Interviewer: How does a small protein grip a surface where charged side chains lie among alanines and aromatic rings? That is the problem facing this 69-residue minibinder against an EthD domain-containing protein from Dothideomycetes.

The target is: MPNDPVSLATLSTLPSTYDPNKPVYMLNLWKYRKEASYRPEHAHLAGDACSGQEALGRYRAAIAPLHPPNTSVIFSSTVLAKILVAENEDWDFVAILKYETLEGFKKAIGSKEYREEVEPHRLAGLEDGRLIVLDKLE

The starting binder is: MSEESKQKLLEGVLKMLEKLFDENGEIDYDRFNEFDYLVVEEFLPEADPEERAELEEVIAGYREREAAR

A model of the two together, with the target as the first chain:
């Protein structure tokens, strides 16, 4: 399912062009739930009833301390129009984050703190999402 | 939301605001967008009085800048 807990398993088979000393870029595509929906085991993290977008605001606040040094949002936007998309493809928000290294990203997202204190907000706020590791063409 | 969780989220909000400050310690509102504003506004009531005053000043500065556009 597209909005599941993150799995880093696919990162075990990176292309031969992967350079561990170069920055990586994380493409985020988000489709907000209308109303956030926290799983029962995450009830201690639920606040007042809120929109999916508001829950992703909580996610942003929660992940900020976990970001490795020099992590930045290099692009963020809403969606203005769809010209060529799959029939049910519908995104509300797009962001690209720069991480100095893939290992820094893996350490943050693979941590217990992320899974237990941060990720629940994303799971509550997103109806659907994509998280894709990019290598910038120079 | 538990009190511990609220405090952790407030710490995250304050961490987000660090990006506002340029190399001279001055606020650069070009680094602050509508999404950031909504996050800060949600947690404003949870801040202690000193932190709240600081957050309100940031919000007021953002609103003033947006009104001038």
């Amino acid at each position: 399912m597209p909005n599941d807990p993150v799995s880093l398993a696919t990162l075990s088979t990176l292309p031969s062009t992967y350079d561990p000393n170069k920055p990586v870029y994380m493409l985020n595509l988000w489709k907000y739930r209308k109303e956030a929906s926290y799983r029962p085991e995450h009830a201690h993290l639920a606040g007042d009833a809120c929109s999916g977008q508001e829950a992703l605001g909580r996610y942003r606040a929660a992940i900020a301390p976990l970001h490795p040094p020099n992590t930045s949002v290099i692009f963020s936007s809403t969606v203005l129009a769809k010209i060529l998309v799959a029939e049910n493809e519908d995104w509300d928000f797009v962001a690209i984050l720069k991480y100095e290294t893939l290992e820094g990203f893996k350490k943050a997202i693979g941590s217990k703190e992320y899974r237990e204190e941060v990720e629940p907000h994303r799971l509550a706020g997103l109806e659907d999402g994509r998280l894709i590791v990019l290598d910038k063409l120079e | 939301m538990s009190e511990e969780s609220k405090q952790k989220l407030l710490e995250g909000v304050l961490k987000m605001l660090e990006k506002l400050f340029d190399e001279n310690g001055e606020i650069d509102y070009d680094r602050f967008n509508e999404f950031d504003y909504l996050v800060v506004e949600e947690f404003l009531p949870e801040a202690d009085p000193e932190e709240r005053a600081e957050l309100e000043e940031v919000i007021a500065g953002y609103r003033e800048r947006e009104a001038a556009r």

Designer: Every structure and outcome here is computed rather than measured, so treat each as a plausible guess. Each round is compared with the parent sequence, the best binder up to that point.

Interviewer: Binder Ser5 grazes target His44 and Leu45, and binder Phe43 rests on target Arg58. What do threonine in place of Ser5 and tyrosine in place of Phe43 do to predicted affinity?

Designer: They lower it. The model cannot place this variant confidently, and neither mutation can be singled out.

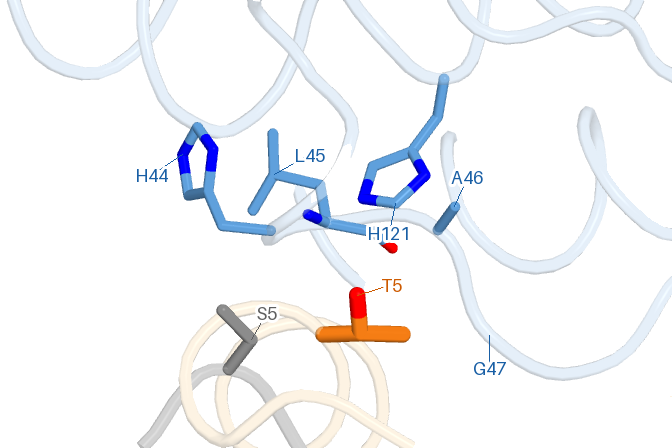
Threonine in place of Ser5, overlaid on the parent's pose near target His44 and Leu45, with the old side chain gray, the new one orange and target residues blue. Only one of the repeated predictions is pictured each time, with dashes for its possible hydrogen bonds; a bond that most other predictions lack is treated as absent in the text.

Interviewer: Binder Lys19 sits near target Arg60. Is the version with methionine in place of Lys19 predicted to be a better binder?

Designer: Yes, far better, and it becomes the parent sequence. Methionine lies against target Ala64 and His67, while binder Asn33 and Leu38 also gain contacts. It probably replaces repulsion between positive charges with nonpolar packing.

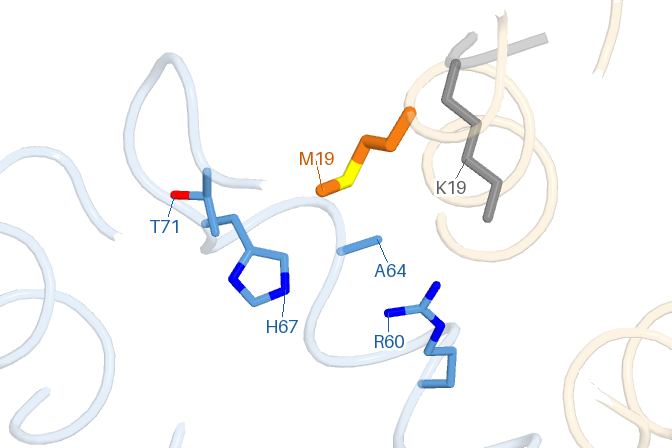
Methionine in place of Lys19, with target Arg60, Ala64 and His67.

Interviewer: Binder Glu42, in the second helix, forms a salt bridge with target Arg58. Where does lysine in place of Glu42 land?

Designer: Far below the parent sequence in the predictions. Lysine only brushes target Asp48. Reversing the charge likely turns attraction to the arginine into repulsion.

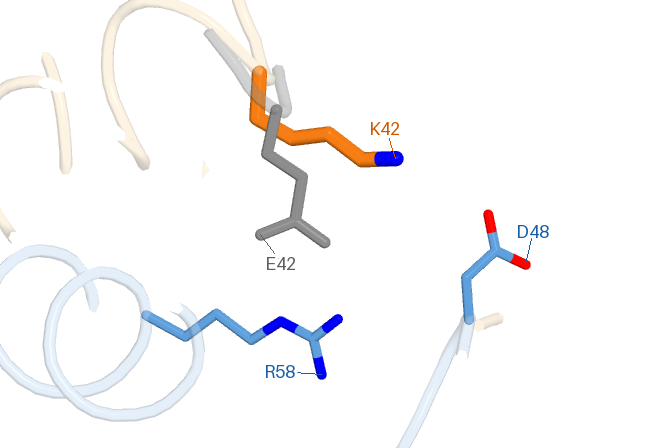
Lysine in place of Glu42, with target Asp48 and Arg58.

Interviewer: Arg31, in a binder loop, just reaches target Arg60. Does asparagine in place of Arg31 hurt predicted binding?

Designer: No, it helps, and is carried forward. Asparagine settles against Val73 on a target strand. Removing another positive charge near target Arg60 may contribute.

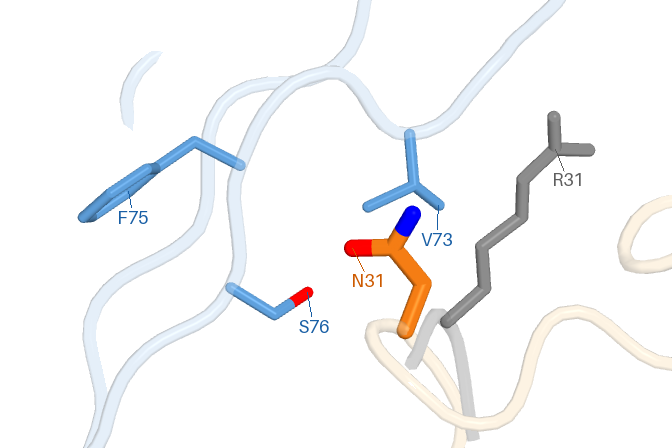
Asparagine in place of Arg31, with target Val73, Phe75 and Ser76.

Interviewer: Binder Leu9 contacts target Ala62, and binder Lys15 lies on target Ala64 and Pro65. True or false: aspartate in place of Leu9, with arginine in place of Lys15, would favor binding.

Designer: False; predicted binding falls sharply. Arginine keeps lysine's partners, but aspartate finds no stable contact, and binder Met1 loses target Ala46 and Gly47. A charge facing a nonpolar patch is the likelier culprit, though it isn't isolated.

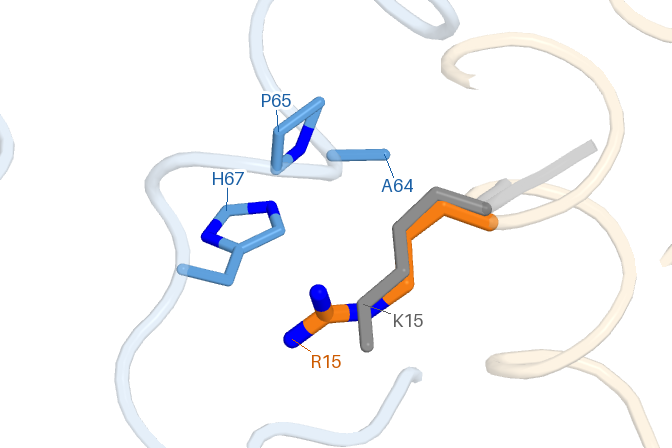
Arginine in place of Lys15, with target Ala64, Pro65 and His67.

Interviewer: Binder Ser2 skims target His44, binder Gly12 skims target Ala61, Ala64 and Pro65, and binder Phe35 nestles among target Trp30, Tyr32, Leu56, Arg60 and Phe93. Do glutamine in place of Ser2, tryptophan in place of Gly12 and isoleucine in place of Phe35 make the binder stickier?

Designer: No, it is predicted to be far less sticky. No reliable arrangement emerges, so contacts cannot tell us why.

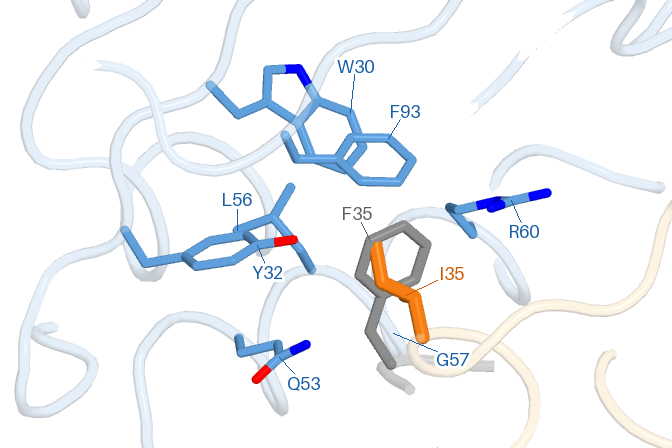
Isoleucine in place of Phe35, with target Trp30, Tyr32 and Phe93.

Interviewer: What does isoleucine in place of Phe35 do alone, in that same pocket?

Designer: Nothing meaningful; predicted affinity holds steady, and phenylalanine stays. Isoleucine still meets target Trp30, Tyr32, Leu56 and Phe93, apparently well enough. That points to binder position 2 or 12 in the previous round.

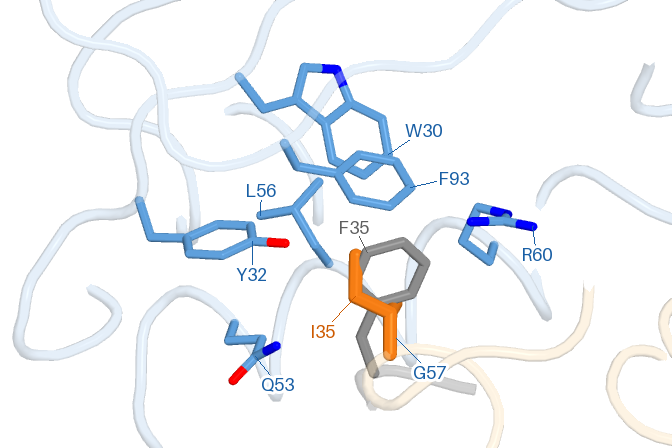
Isoleucine in place of Phe35, with target Trp30, Gln53 and Leu56.

Interviewer: Binder Glu34 lightly touches target Gln53. Does leucine in place of Glu34 give a better binder?

Designer: No, they're predicted to be on par, so glutamate stays. Leucine's contact is just as faint, suggesting that this position contributes little.

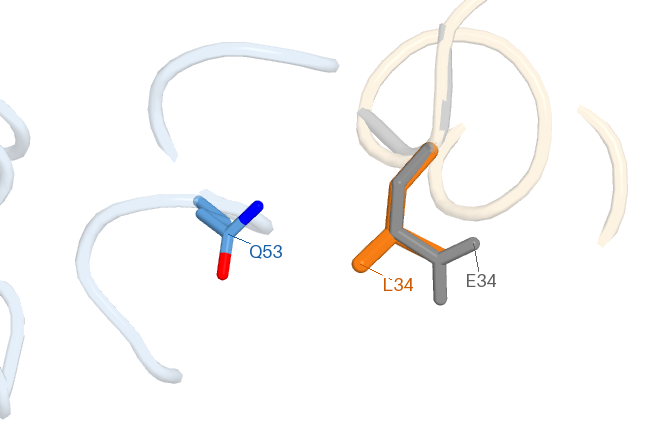
Leucine in place of Glu34, with target Gln53.

Interviewer: Met16, in the binder's first helix, leans on target Arg60 and Ala61. Where does serine in place of Met16 land?

Designer: Below the parent sequence in predicted binding. Serine only grazes target Arg60 and Ala64, and is probably too short and polar to replace methionine's packing.

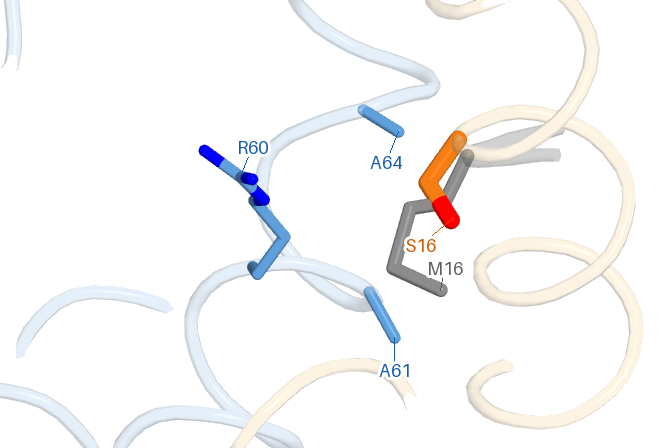
Serine in place of Met16, with target Arg60, Ala61 and Ala64.

Interviewer: Binder Ser5 still brushes target His44 and Leu45, and binder Asn33 meets target Phe93. Do isoleucine in place of Ser5 and alanine in place of Asn33 hurt binding?

Designer: No, they're predicted to help, and both are kept. Isoleucine sits firmly against target His44 and Leu45, and alanine retains target Phe93. Binder Lys8 gains a salt bridge to target Glu117, and binder Asn31 hydrogen-bonds to the target backbone at Val73 and Ser76. Added nonpolar contact plausibly helps, but the credit belongs to the pair.

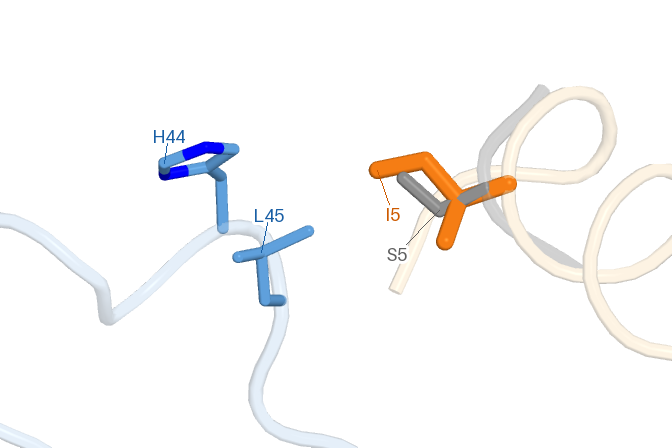
Isoleucine in place of Ser5, with target His44 and Leu45.

Interviewer: Binder Gly12 skims target Ala61, Ala64 and Pro65, binder Lys15 contacts target Ala64, and binder Val39 covers target Gly57. True or false: phenylalanine in place of Gly12, tyrosine in place of Lys15 and glutamine in place of Val39 would favor binding.

Designer: False; predicted binding is far worse, with no dependable pose. Larger side chains may crowd the interface, but the cause is unresolved.

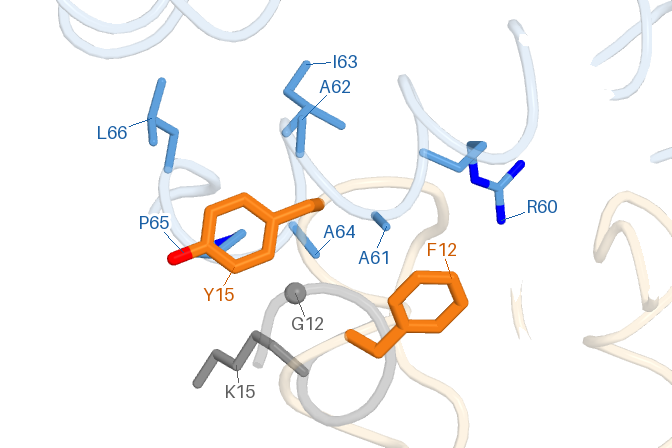
Tyrosine in place of Lys15 and phenylalanine in place of Gly12, overlaid on the parent's pose near target Ala61, Ala64 and Pro65.

Interviewer: Binder Glu3, Phe21 and Glu51 have no lasting target contact. Do lysine in place of Glu3, lysine in place of Phe21 and glutamine in place of Glu51 make the binder stickier?

Designer: Yes, it is predicted to be stickier, and all three join the parent sequence. None engages the target steadily. Binder Met19 picks up target Leu97, but the contacts don't really explain the gain.

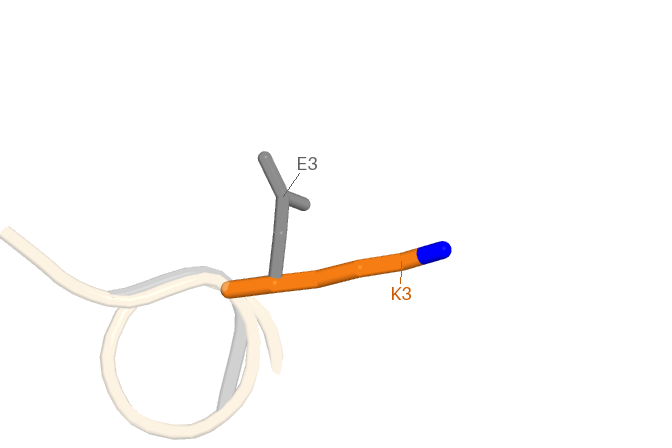
Lysine in place of Glu3, with no target residue close enough to draw.

Interviewer: Binder Phe35 occupies the target's aromatic pocket, and binder Val39 rests on target Gly57 and Arg58. What do tyrosine in place of Phe35 and glutamate in place of Val39 do to predicted affinity?

Designer: They lower it steeply. Tyrosine hydrogen-bonds to target Arg60 but loses target Tyr32, Gln53 and Leu56, and binder Met16 loses its packing. Glutamate remains against target Gly57, where burying a charge may be costly, though either mutation could contribute.

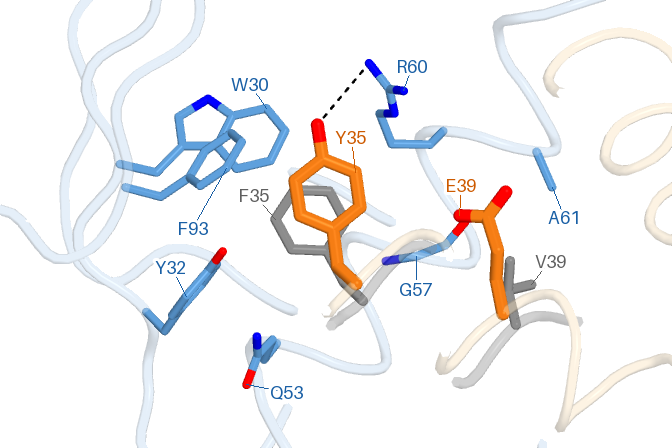
Tyrosine in place of Phe35 and glutamate in place of Val39, with target Trp30, Gly57 and Arg60.

Interviewer: Binder Val13 hardly reaches target Ala61. Does phenylalanine in place of Val13 give a better binder?

Designer: No, a far poorer one, by prediction. The ring adds no packing against the target, while binder Met16 and Met19 lose contacts. Its bulk may shift the first helix.

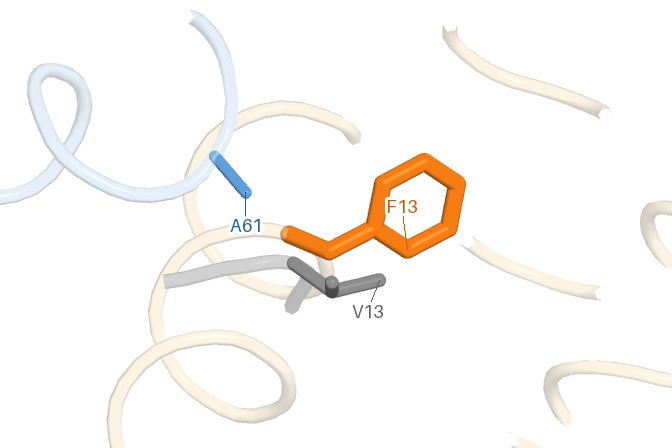
Phenylalanine in place of Val13, with target Ala61.

Interviewer: Binder Ile5 rests on target His44 and Leu45, and binder Phe35 fills its pocket. Where does the variant with valine in place of Ile5 and glutamine in place of Phe35 land?

Designer: On par in computed binding, so neither is kept. Valine holds only target Leu45. Glutamine lies against target Trp30 and Gly57 and hydrogen-bonds to target Tyr32 and Gln53, which may compensate for lost packing.

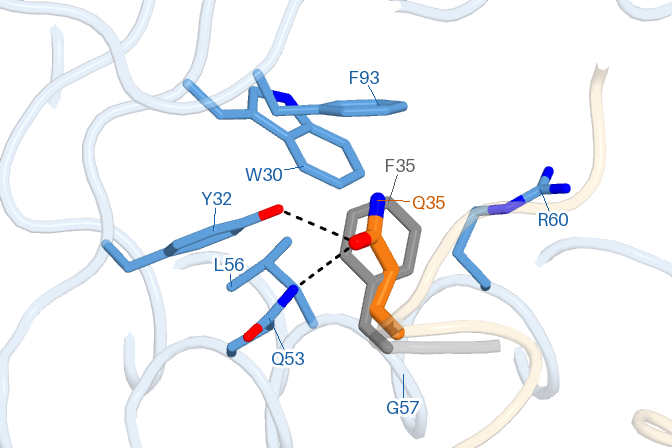
Glutamine in place of Phe35, with target Trp30, Tyr32 and Gln53.

Interviewer: Binder Met16 lies across target Arg60 and Ala61. Does glutamine in place of Met16 hurt predicted binding?

Designer: Yes, badly. Glutamine keeps only target Arg60, and binder Met19 loses target Ser72 and Leu97. Since glutamine is about methionine's length and serine also fell short, nonpolar character probably matters here.

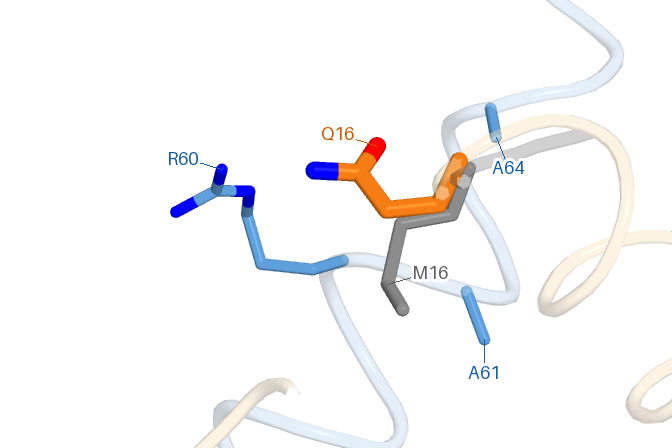
Glutamine in place of Met16, with target Arg60, Ala61 and Ala64.

Interviewer: Binder Gly12 grazes target Ala61, Ala64 and Pro65. True or false: tyrosine in place of Gly12 would favor binding.

Designer: False; modelled binding is far weaker. Tyrosine does press against target Ala61, Ala62 and Pro65, but binder Lys8 loses a salt bridge to target Glu113, and binder Met19 loses target Leu97. A large ring may wedge the helices apart, which would also fit the earlier tryptophan and phenylalanine variants here.

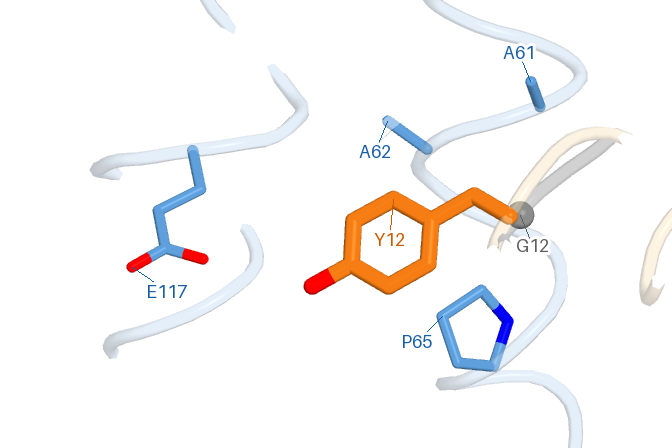
Tyrosine in place of Gly12, with target Ala61, Ala62 and Pro65.

Interviewer: Binder Leu9 meets target Ala62, binder Leu20 brushes target Arg60 and Val73, and binder Phe35 sits in its pocket. Do serine in place of Leu9, tyrosine in place of Leu20 and tyrosine in place of Phe35 make the binder stickier?

Designer: No, it is predicted to be about equally sticky, so the parent sequence stands. Serine only skims target Ala61. Binder Tyr20 hydrogen-bonds to target Arg60 and rests on target Val73, while binder Tyr35 keeps target Trp30, Arg60 and Phe93. Gains and losses may cancel. Since Tyr35 is tolerated here, suspicion for the earlier drop shifts toward binder Glu39.

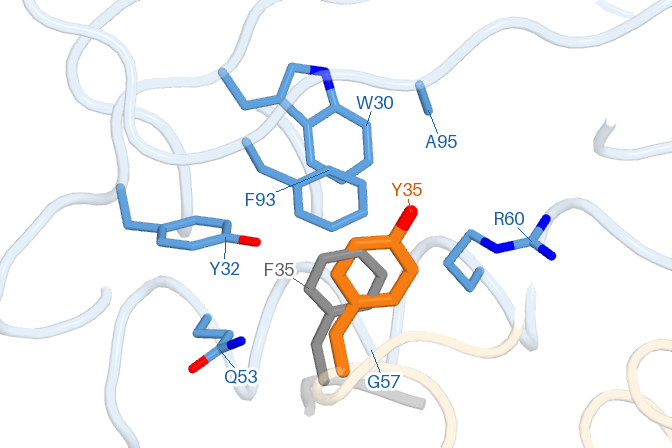
Tyrosine in place of Phe35, with target Trp30, Arg60 and Phe93.

Interviewer: Which design ranks highest overall?

Designer: The one from round twelve: MSKEIKQKLLEGVLKMLEMLKDENGEIDYDNFAEFDYLVVEEFLPEADPEQRAELEEVIAGYREREAAR

It differs from the start by Lys3, Ile5, Met19, Lys21, Asn31, Ala33 and Gln51. Its predicted binding is far better, and its interface is confidently modelled.

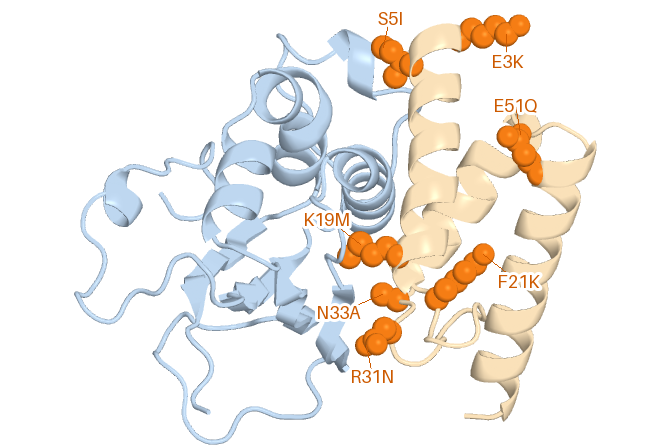
The whole final complex, with the target pale blue, the binder pale orange and side chains that differ from the start as orange spheres.

Interviewer: So what does this target want from a binder?

Designer: The predictions favor nonpolar side chains along the binder's first helix: isoleucine at 5 against target His44 and Leu45, methionine at 16 across target Arg60 and Ala61, and methionine at 19 reaching target His67 and Leu97. In the binder's loop, Asn31 suits the target strand around Ser76. Binder Phe35 fills the aromatic pocket, though isoleucine does about as well. Opposite charges complete the interface: binder Glu42 with target Arg58, binder Asp36 with target Arg60, and binder Lys8 with target Glu113 and Glu117.

They disfavor positive charges at binder positions 19, 31 and 42, near the target's arginines, as well as polar residues at 16 and large rings at 12 or 13. Acidic side chains at 9 and 39 also look best avoided, although each appears only alongside another mutation.